User: The binder covers a patch of strands and flanking loops on competence protein ComK from Bacillales.

The target sequence is: MNTSMKHLKSYHVTNATYLLLPIKKDKQLHTLVFDKTGCLYVTQSPMRIINASCRQMGSSYQSAKELSKQYFGSNKHKLPIVVAINYGDPCVMFPLMSPKSPLNGWVSFNSLINIQDQEGQINVTFKNFLDSNLDIQYTSFCKQYVNAAMLHKHLTSKWTHLV

The starting 83-residue minibinder is: MLTEEERRAVRERRRRNPFLIDVDDPAVRRGRAAFRAEVERVGLEEAARSPAYRAFADVLFLQIGQVDGEERLLIAQELISLP

In silico complex, binder last:
């Protein structure tokens, strides 16, 4: 039986996406995607996946970022963005470090169910029991998660009924 | 196969790029080649129990920080299948 990860030329974020991590091979930047189906090797960079996802809903990464700046204020950094909408539910992703860095990773707000402080790193738990240790400060990650939660709430709140 | 100095070097590079999985890293390349050769020699199931797998997984997951053992083999298997 074939137990290999799938190799994909393209990927679009869905509500089943958990984590995008940069992977470099032969000086090419691709993505290791963790989602409901497992681990996928995608021959697109993390930012290309994010932008392609935004474009699939008629937007772009730049447009999604500008919308987030309008909500949070232009002086904030590492802002969450909406990268897709699945059956009326916005898929919100937030960056692990500066999104200007090609080596940045992306975390799904929608799929994250637990965050534990582990002395200088965090352990995060996603749906379907995937755990990951990330080298990021607990307070910083929690702030990013709260921003993602606020953005998601804004997009699904009663305010959308007035627009 | 990883020496103490190689472990230290991998950790230092990871600190600079904490989310990057760098297959071009010399320690990762060596481990990948050894595991691939073992898989070709004895097949995946037997290679997964070998010192070659343990050495490769060790360096790879110093980079990734992944804790789920079942996913570790799948990732290792994928990385040896790349050209």
């Amino acid at each position: 039986m074939n137990t290999s990860m799938k190799h994909l030329k393209s990927y679009h974020v869905t509500n089943a996406t958990y984590l995008l991590l940069p992977i470099k091979k032969d000086k090419q930047l691709h993505t290791l995607v963790f989602d409901k189906t497992g681990c996928l090797y995608v021959t697109q960079s993390p930012m290309r996946i994010i932008n392609a996802s935004c474009r699939q809903m008629g937007s772009s990464y730049q447009s999604a970022k500008e919308l987030s700046k309008q909500y949070f204020g232009s002086n904030k950094h590492k802002l969450p963005i909406v990268v897709a909408i699945n059956y009326g539910d916005p898929c919100v992703m937030f960056p692990l470090m500066s999104p200007k860095s090609p080596l940045n990773g992306w975390v799904s707000f929608n799929s994250l169910i637990n965050i534990q402080d582990q002395e200088g790193q965090i352990n995060v738990t996603f749906k379907n029991f995937l755990d990951s240790n990330l080298d990021i400060q607990y307070t910083s990650f929690c702030k990013q998660y709260v921003n993602a939660a606020m953005l998601h709430k804004h997009l699904t709140s009663k305010w959308t009924h007035l627009v | 196969m990883l020496t103490e100095e190689e472990r230290r070097a991998v950790r230092e590079r990871r600190r600079r790029n904490p989310f990057l999985i760098d297959v071009d890293d010399p320690a990762v390349r060596r481990g990948r080649a050894a595991f691939r050769a073992e898989v070709e020699r004895v097949g995946l199931e037997e290679a997964a129990r070998s010192p070659a797998y343990r050495a490769f997984a060790d360096v790879l997951f110093l980079q990734i920080g992944q804790v789920d053992g079942e996913e570790r083999l799948l990732i290792a298997q994928e990385l040896i299948s790349l050209p």

Model: Every structure and binding effect here is computed, not measured. Position numbers refer to the binder, while names such as K25 belong to the target. Each design is built on the incumbent, the best so far, and replaces it only if predicted to be better.

User: Consider V to Q at position 23 with D to Y at position 24. Does this raise, lower, or preserve binding?

Model: It sharply lowers predicted binding. In the incumbent's loop, valine rests against I23 and K25 and pairs its backbone with K24, while aspartate hydrogen-bonds to the backbone of D26 and K27. The new design has no reliable placement, so neither substitution can be singled out.

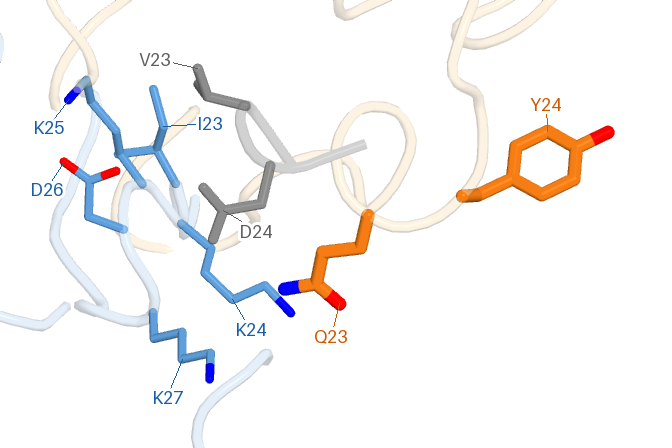
V to Q at position 23 and D to Y at position 24, overlaid near I23 through K27, with old side chains gray, new ones orange and target residues blue. Each close-up shows one of several predicted models, with close polar atoms joined by dashes; the text follows the consensus of the predictions, so the two can differ.

User: Up, down, or flat: binding after D to S at position 24 and L to F at position 79?

Model: Far down in the prediction, again without a trustworthy pose. Serine may be too short to replace aspartate's hydrogen bonds, although the helical leucine, which only grazes I23, also changes.

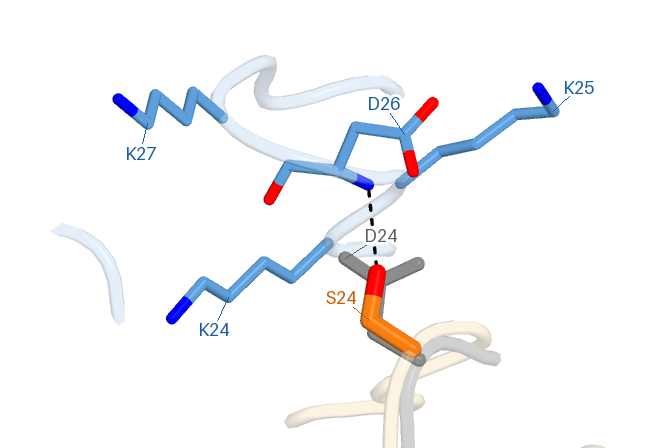
D to S at position 24, near K24 through K27.

User: Is L to F at position 74 a neutral change?

Model: No, it is predicted to be detrimental. This helix position trades contact with T3 for S4 and C39, and position 78 loses its hydrogen bond to H7. The bulky ring may disturb how the helix sits.

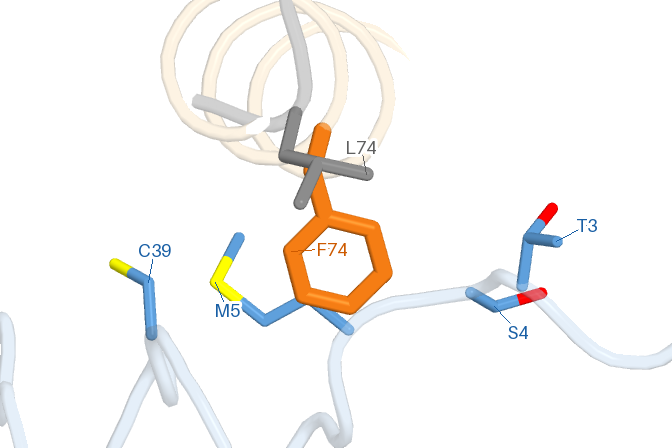
L to F at position 74, near T3, S4 and C39.

User: If we introduced E to K at position 78, should we expect improvement?

Model: No, expect no meaningful change. Glutamate, on the same helix, touches M5, H7 and Y41 and hydrogen-bonds to H7. Lysine keeps only M5, but new contacts from positions 66 and 71 may compensate.

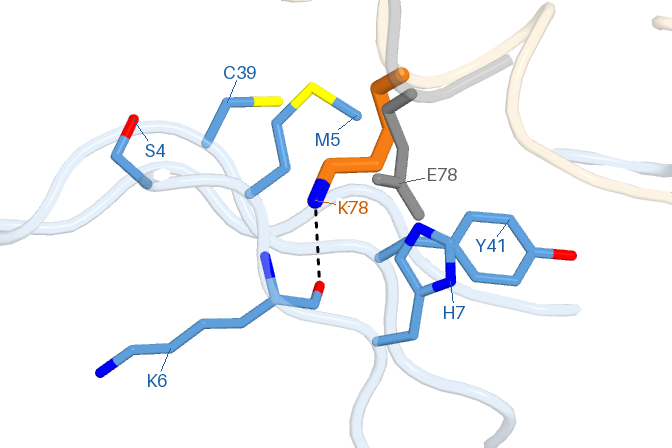
E to K at position 78, near M5, H7 and Y41.

User: Consider E to M at position 71 with E to Q at position 78. What happens to binding?

Model: Predicted binding rises, making this the incumbent. Loop position 71 goes from skimming the target to lying against F34 and S132, plausibly because methionine suits an aromatic neighbour. Glutamine retains the H7 hydrogen bond and can also donate one to the C39 backbone. Either substitution could be responsible.

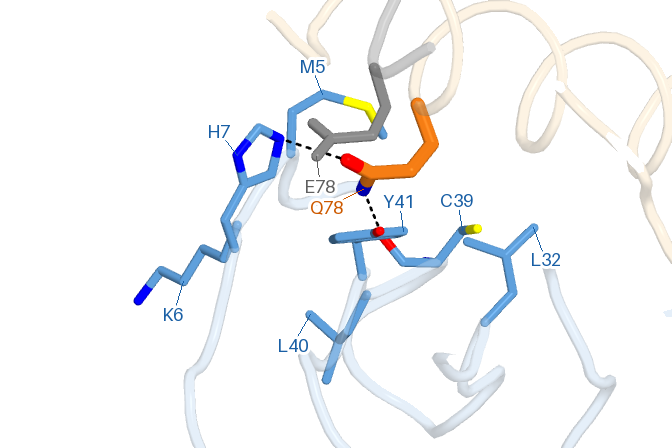
E to Q at position 78, near H7, C39 and Y41.

User: Up, down, or flat after L to Q at position 20?

Model: Flat, as modelled. This loop position keeps P22 and L103 and exchanges contact with I23 for a hydrogen bond to the P102 backbone, apparently an even trade.

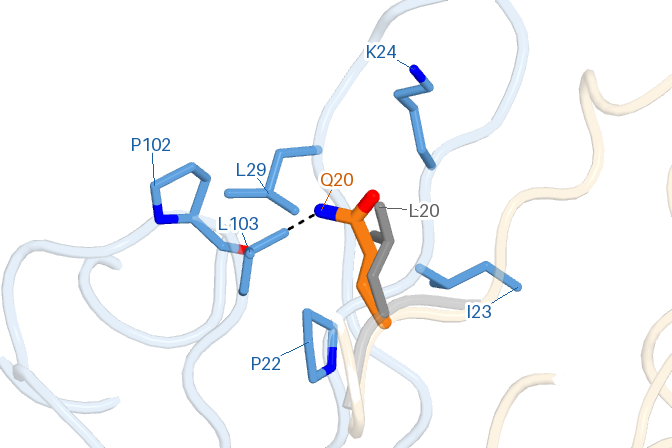
L to Q at position 20, near P22, I23, P102 and L103.

User: Is L to V at position 74 neutral?

Model: Yes, it is predicted to be neutral. Leucine touches M1 in this incumbent, whereas valine merely brushes C39, suggesting that the leucine contributes little.

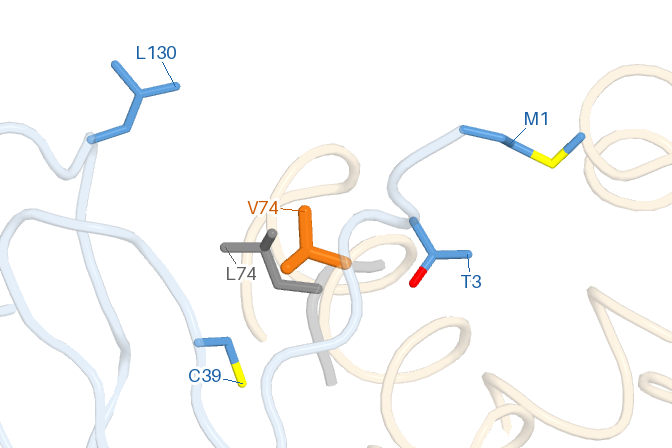
L to V at position 74, near M1 and C39.

User: Should we expect improvement from L to P at position 20 with Q to Y at position 66?

Model: No, expect little change. Proline keeps leucine's partners and adds L29. On the binder's strand, tyrosine exchanges N133 for L21, L96, L134 and D135. Positions 17 and 19 lose contacts, however, so gains and losses may cancel.

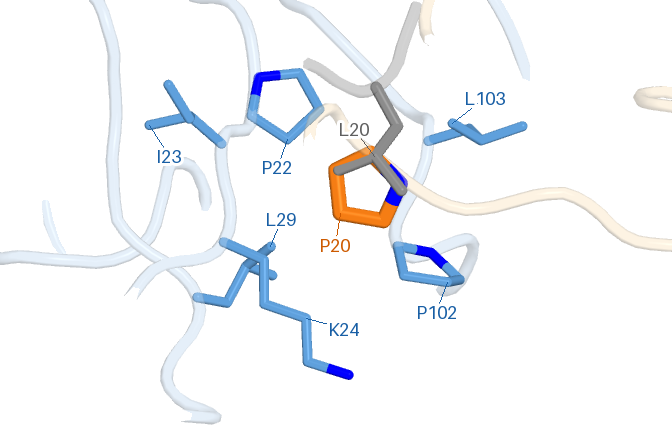
L to P at position 20, near P22, I23, L29 and L103.

User: Consider I to E at position 21 with D to G at position 24. Is binding raised, lowered, or preserved?

Model: Greatly lowered in the prediction, with no dependable pose. Isoleucine sits among L21, I23 and L32 and pairs its backbone with P22 and K24. Glutamate would bring charge into that hydrophobic patch, while glycine removes aspartate's hydrogen-bonding side chain.

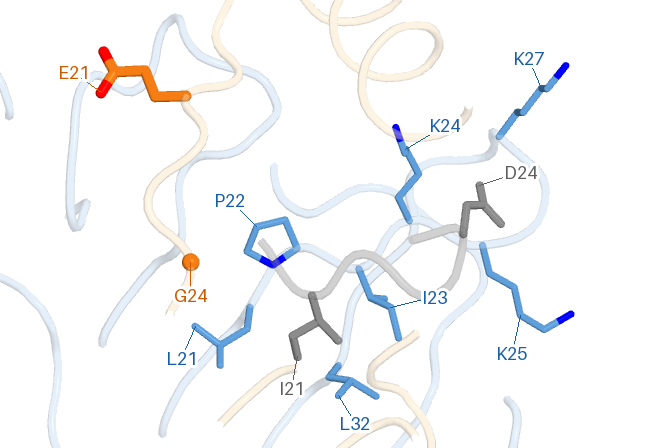
I to E at position 21 and D to G at position 24, overlaid near L21 through K25, K27 and L32.

User: Up, down, or flat after I to Y at position 21 and D to M at position 24?

Model: Steeply down, as computed. The binder adopts a different pose, with tyrosine finding no lasting partner and methionine touching M150. These larger side chains may not fit the original site beside I23 and K25.

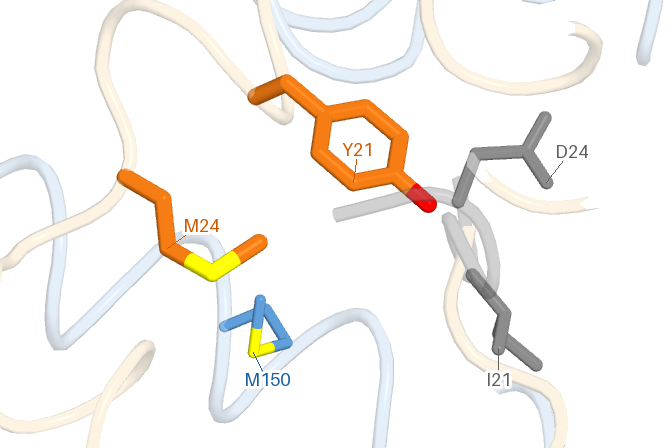
D to M at position 24 and I to Y at position 21, overlaid, with M150 drawn.

User: Is N to H at position 17 with Q to Y at position 66 neutral?

Model: No, it is predicted to be beneficial and becomes the incumbent. Histidine touches L103, as asparagine does. Tyrosine trades glutamine's N133 contacts for L21, S132 and L134, where its ring can cover hydrophobic surface. That is a plausible explanation, but its earlier pairing with proline is flat, and neither design isolates it.

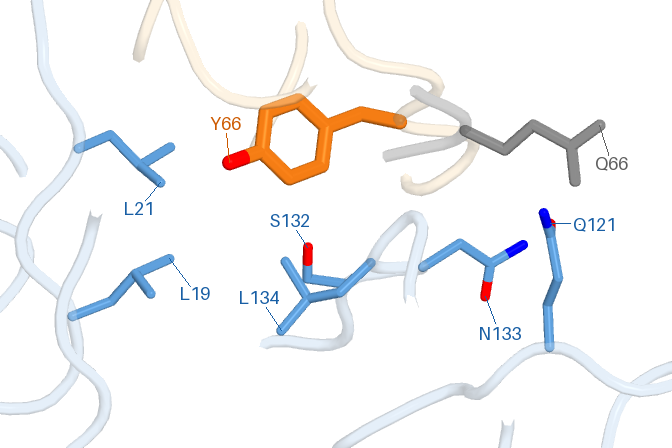
Q to Y at position 66, near L21, S132, N133 and L134.

User: If we introduced D to I at position 68, should the binder improve?

Model: Yes, improvement is expected, and this becomes the incumbent. Aspartate hydrogen-bonds to the D131 backbone but sits near that residue's negative charge. Isoleucine lies against S132 and N133 instead. It probably helps by removing repulsion, and its branched shape suits a strand.

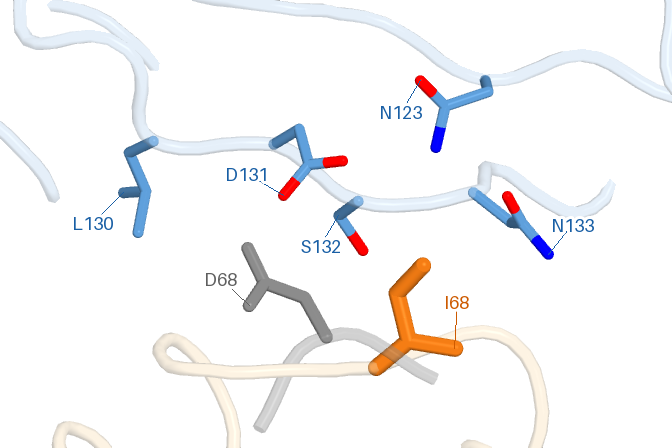
D to I at position 68, near D131, S132 and N133.

User: Consider F to M at position 19 with E to L at position 70. Which way does binding move?

Model: Predicted binding falls heavily. The loop phenylalanine nestles among L21, P22, L96, M97, D135 and I136, whereas methionine reaches only L103. Leucine makes firmer contact with L130 than glutamate does. Losing the ring is the likelier cause, though it is not tested alone.

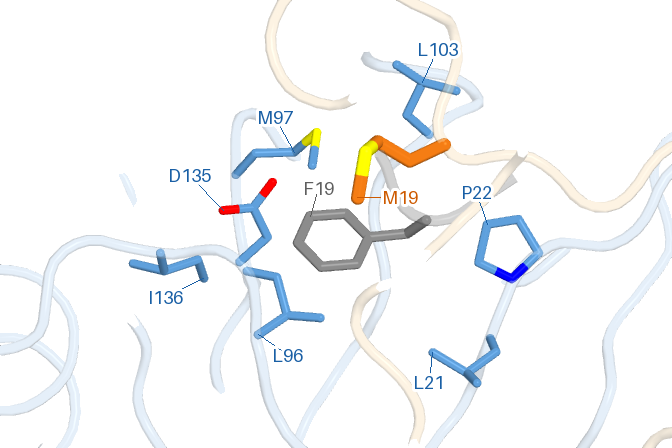
F to M at position 19, near P22, L96, M97, L103 and I136.

User: Up, down, or flat after I to V at position 68 and I to R at position 75?

Model: Far down in the model, and the pose shifts. Valine loses S132 and N133 and scarcely reaches D131. The helical isoleucine at position 75 leans on L32 and F34, but arginine holds no stable contact, perhaps because charge suits that surface poorly.

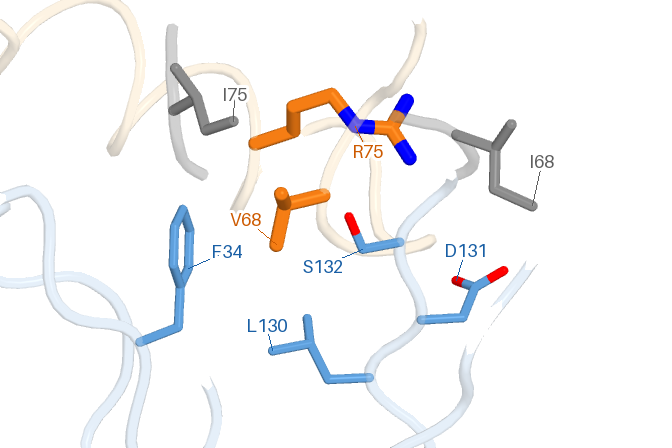
I to V at position 68 and I to R at position 75, overlaid near F34, L130, D131 and S132.

User: Is H to N at position 17 with M to A at position 71 neutral?

Model: No, the prediction is detrimental. Position 17 still touches L103, but alanine gives up F34 and S132 and hardly meets L130. This suggests methionine's reach matters, without excluding a role for histidine.

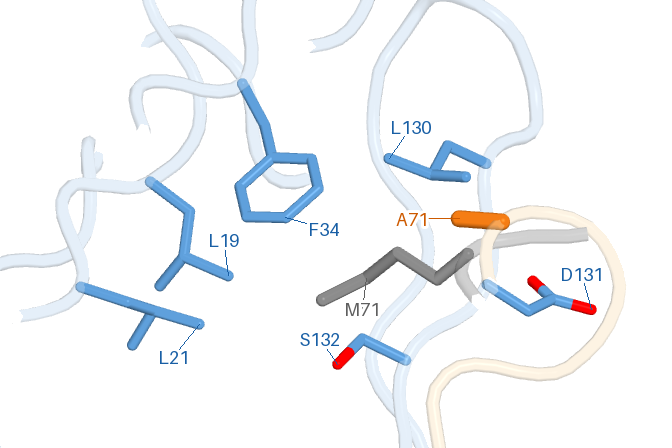
M to A at position 71, near F34, L130 and S132.

User: Should we expect improvement from L to Q at position 74 with Q to I at position 78?

Model: Yes, improvement is expected, giving a new incumbent. Position 74 moves from L130 to C39. Position 78 loses its hydrogen bond to C39 but stays against C39 and Y41, adds K6, and bonds to H7 through its own backbone. Nonpolar packing may suit this spot, although the substitutions share the credit.

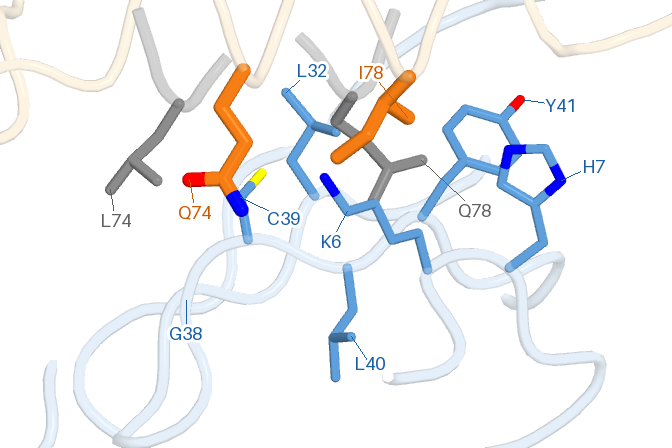
Q to I at position 78 and L to Q at position 74, near K6, H7, C39 and Y41.

User: Consider P to Q at position 83. Does it raise, lower, or preserve binding?

Model: It lowers predicted binding. The terminal proline's backbone hydrogen-bonds to K25, which glutamine only grazes, and position 79 loses I23 and Y41. Proline's rigidity may hold this end in place.

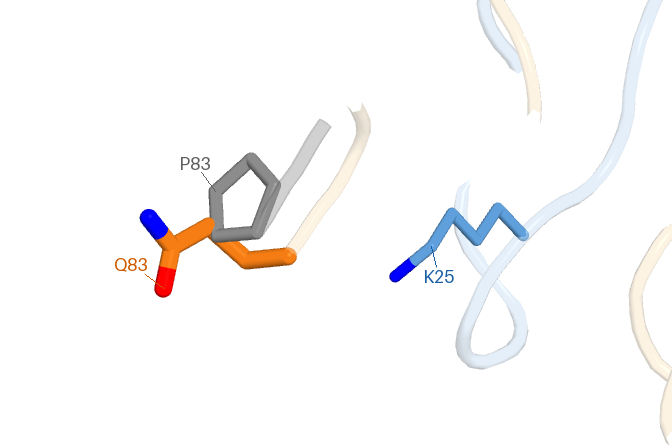
P to Q at position 83, near K25.

User: Up, down, or flat after I to N at position 68 and G to Y at position 69?

Model: Sharply down, as predicted. In this incumbent, isoleucine contacts L19, F34 and L130, and the loop glycine pairs its backbone with D131. Asparagine takes over that pairing but loses the hydrophobic contacts, while tyrosine finds no steady partner. Glycine may permit a turn that tyrosine resists.

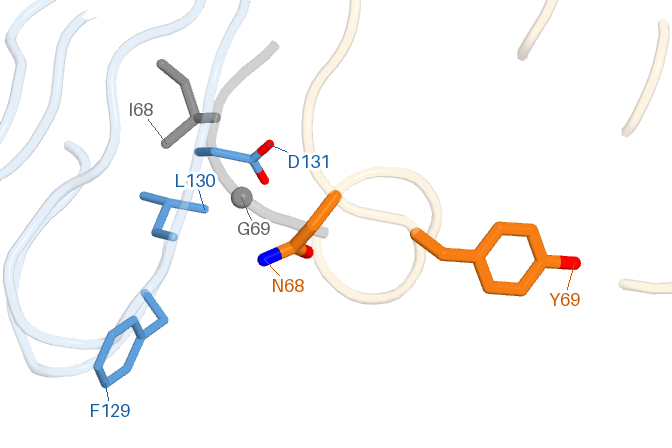
I to N at position 68 and G to Y at position 69, overlaid near F129, L130 and D131.

User: Which design is best overall?

Model: The one carrying histidine at position 17, tyrosine at 66, isoleucine at 68 and 78, methionine at 71 and glutamine at 74. Its interface is confidently modelled, and it is predicted to bind far better than the start.

Its sequence is: MLTEEERRAVRERRRRHPFLIDVDDPAVRRGRAAFRAEVERVGLEEAARSPAYRAFADVLFLQIGYVIGEMRLQIAQILISLP

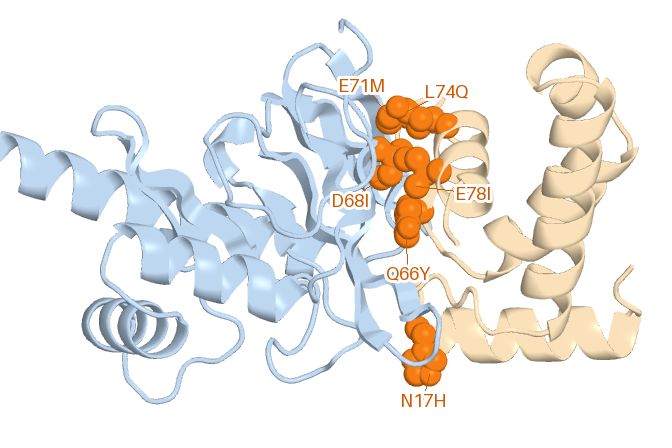
The final complex, with the target pale blue, the binder pale orange and side chains differing from the start as orange spheres.

User: What does this target want from a binder?

Model: The predictions favor backbone pairing along two stretches: positions 21 and 23 with P22 and K24, and positions 65, 67 and 69 with D135, N133 and D131. Around these they favor hydrophobic side chains: phenylalanine at 19 against L96 and M97, isoleucine at 21 against I23, tyrosine at 66 against L21 and L134, isoleucines at 68 and 75 and methionine at 71 around F34, and isoleucine at 78 against Y41.

They also favor keeping aspartate at 24, glycine at 69 and proline at 83, while position 20 tolerates variety. They disfavor an acid at 68, phenylalanine at 74, and charge at 21 or 75. Much of this rests on paired substitutions, so the clearest individual evidence is for isoleucine at 68, proline at 83 and avoiding phenylalanine at 74.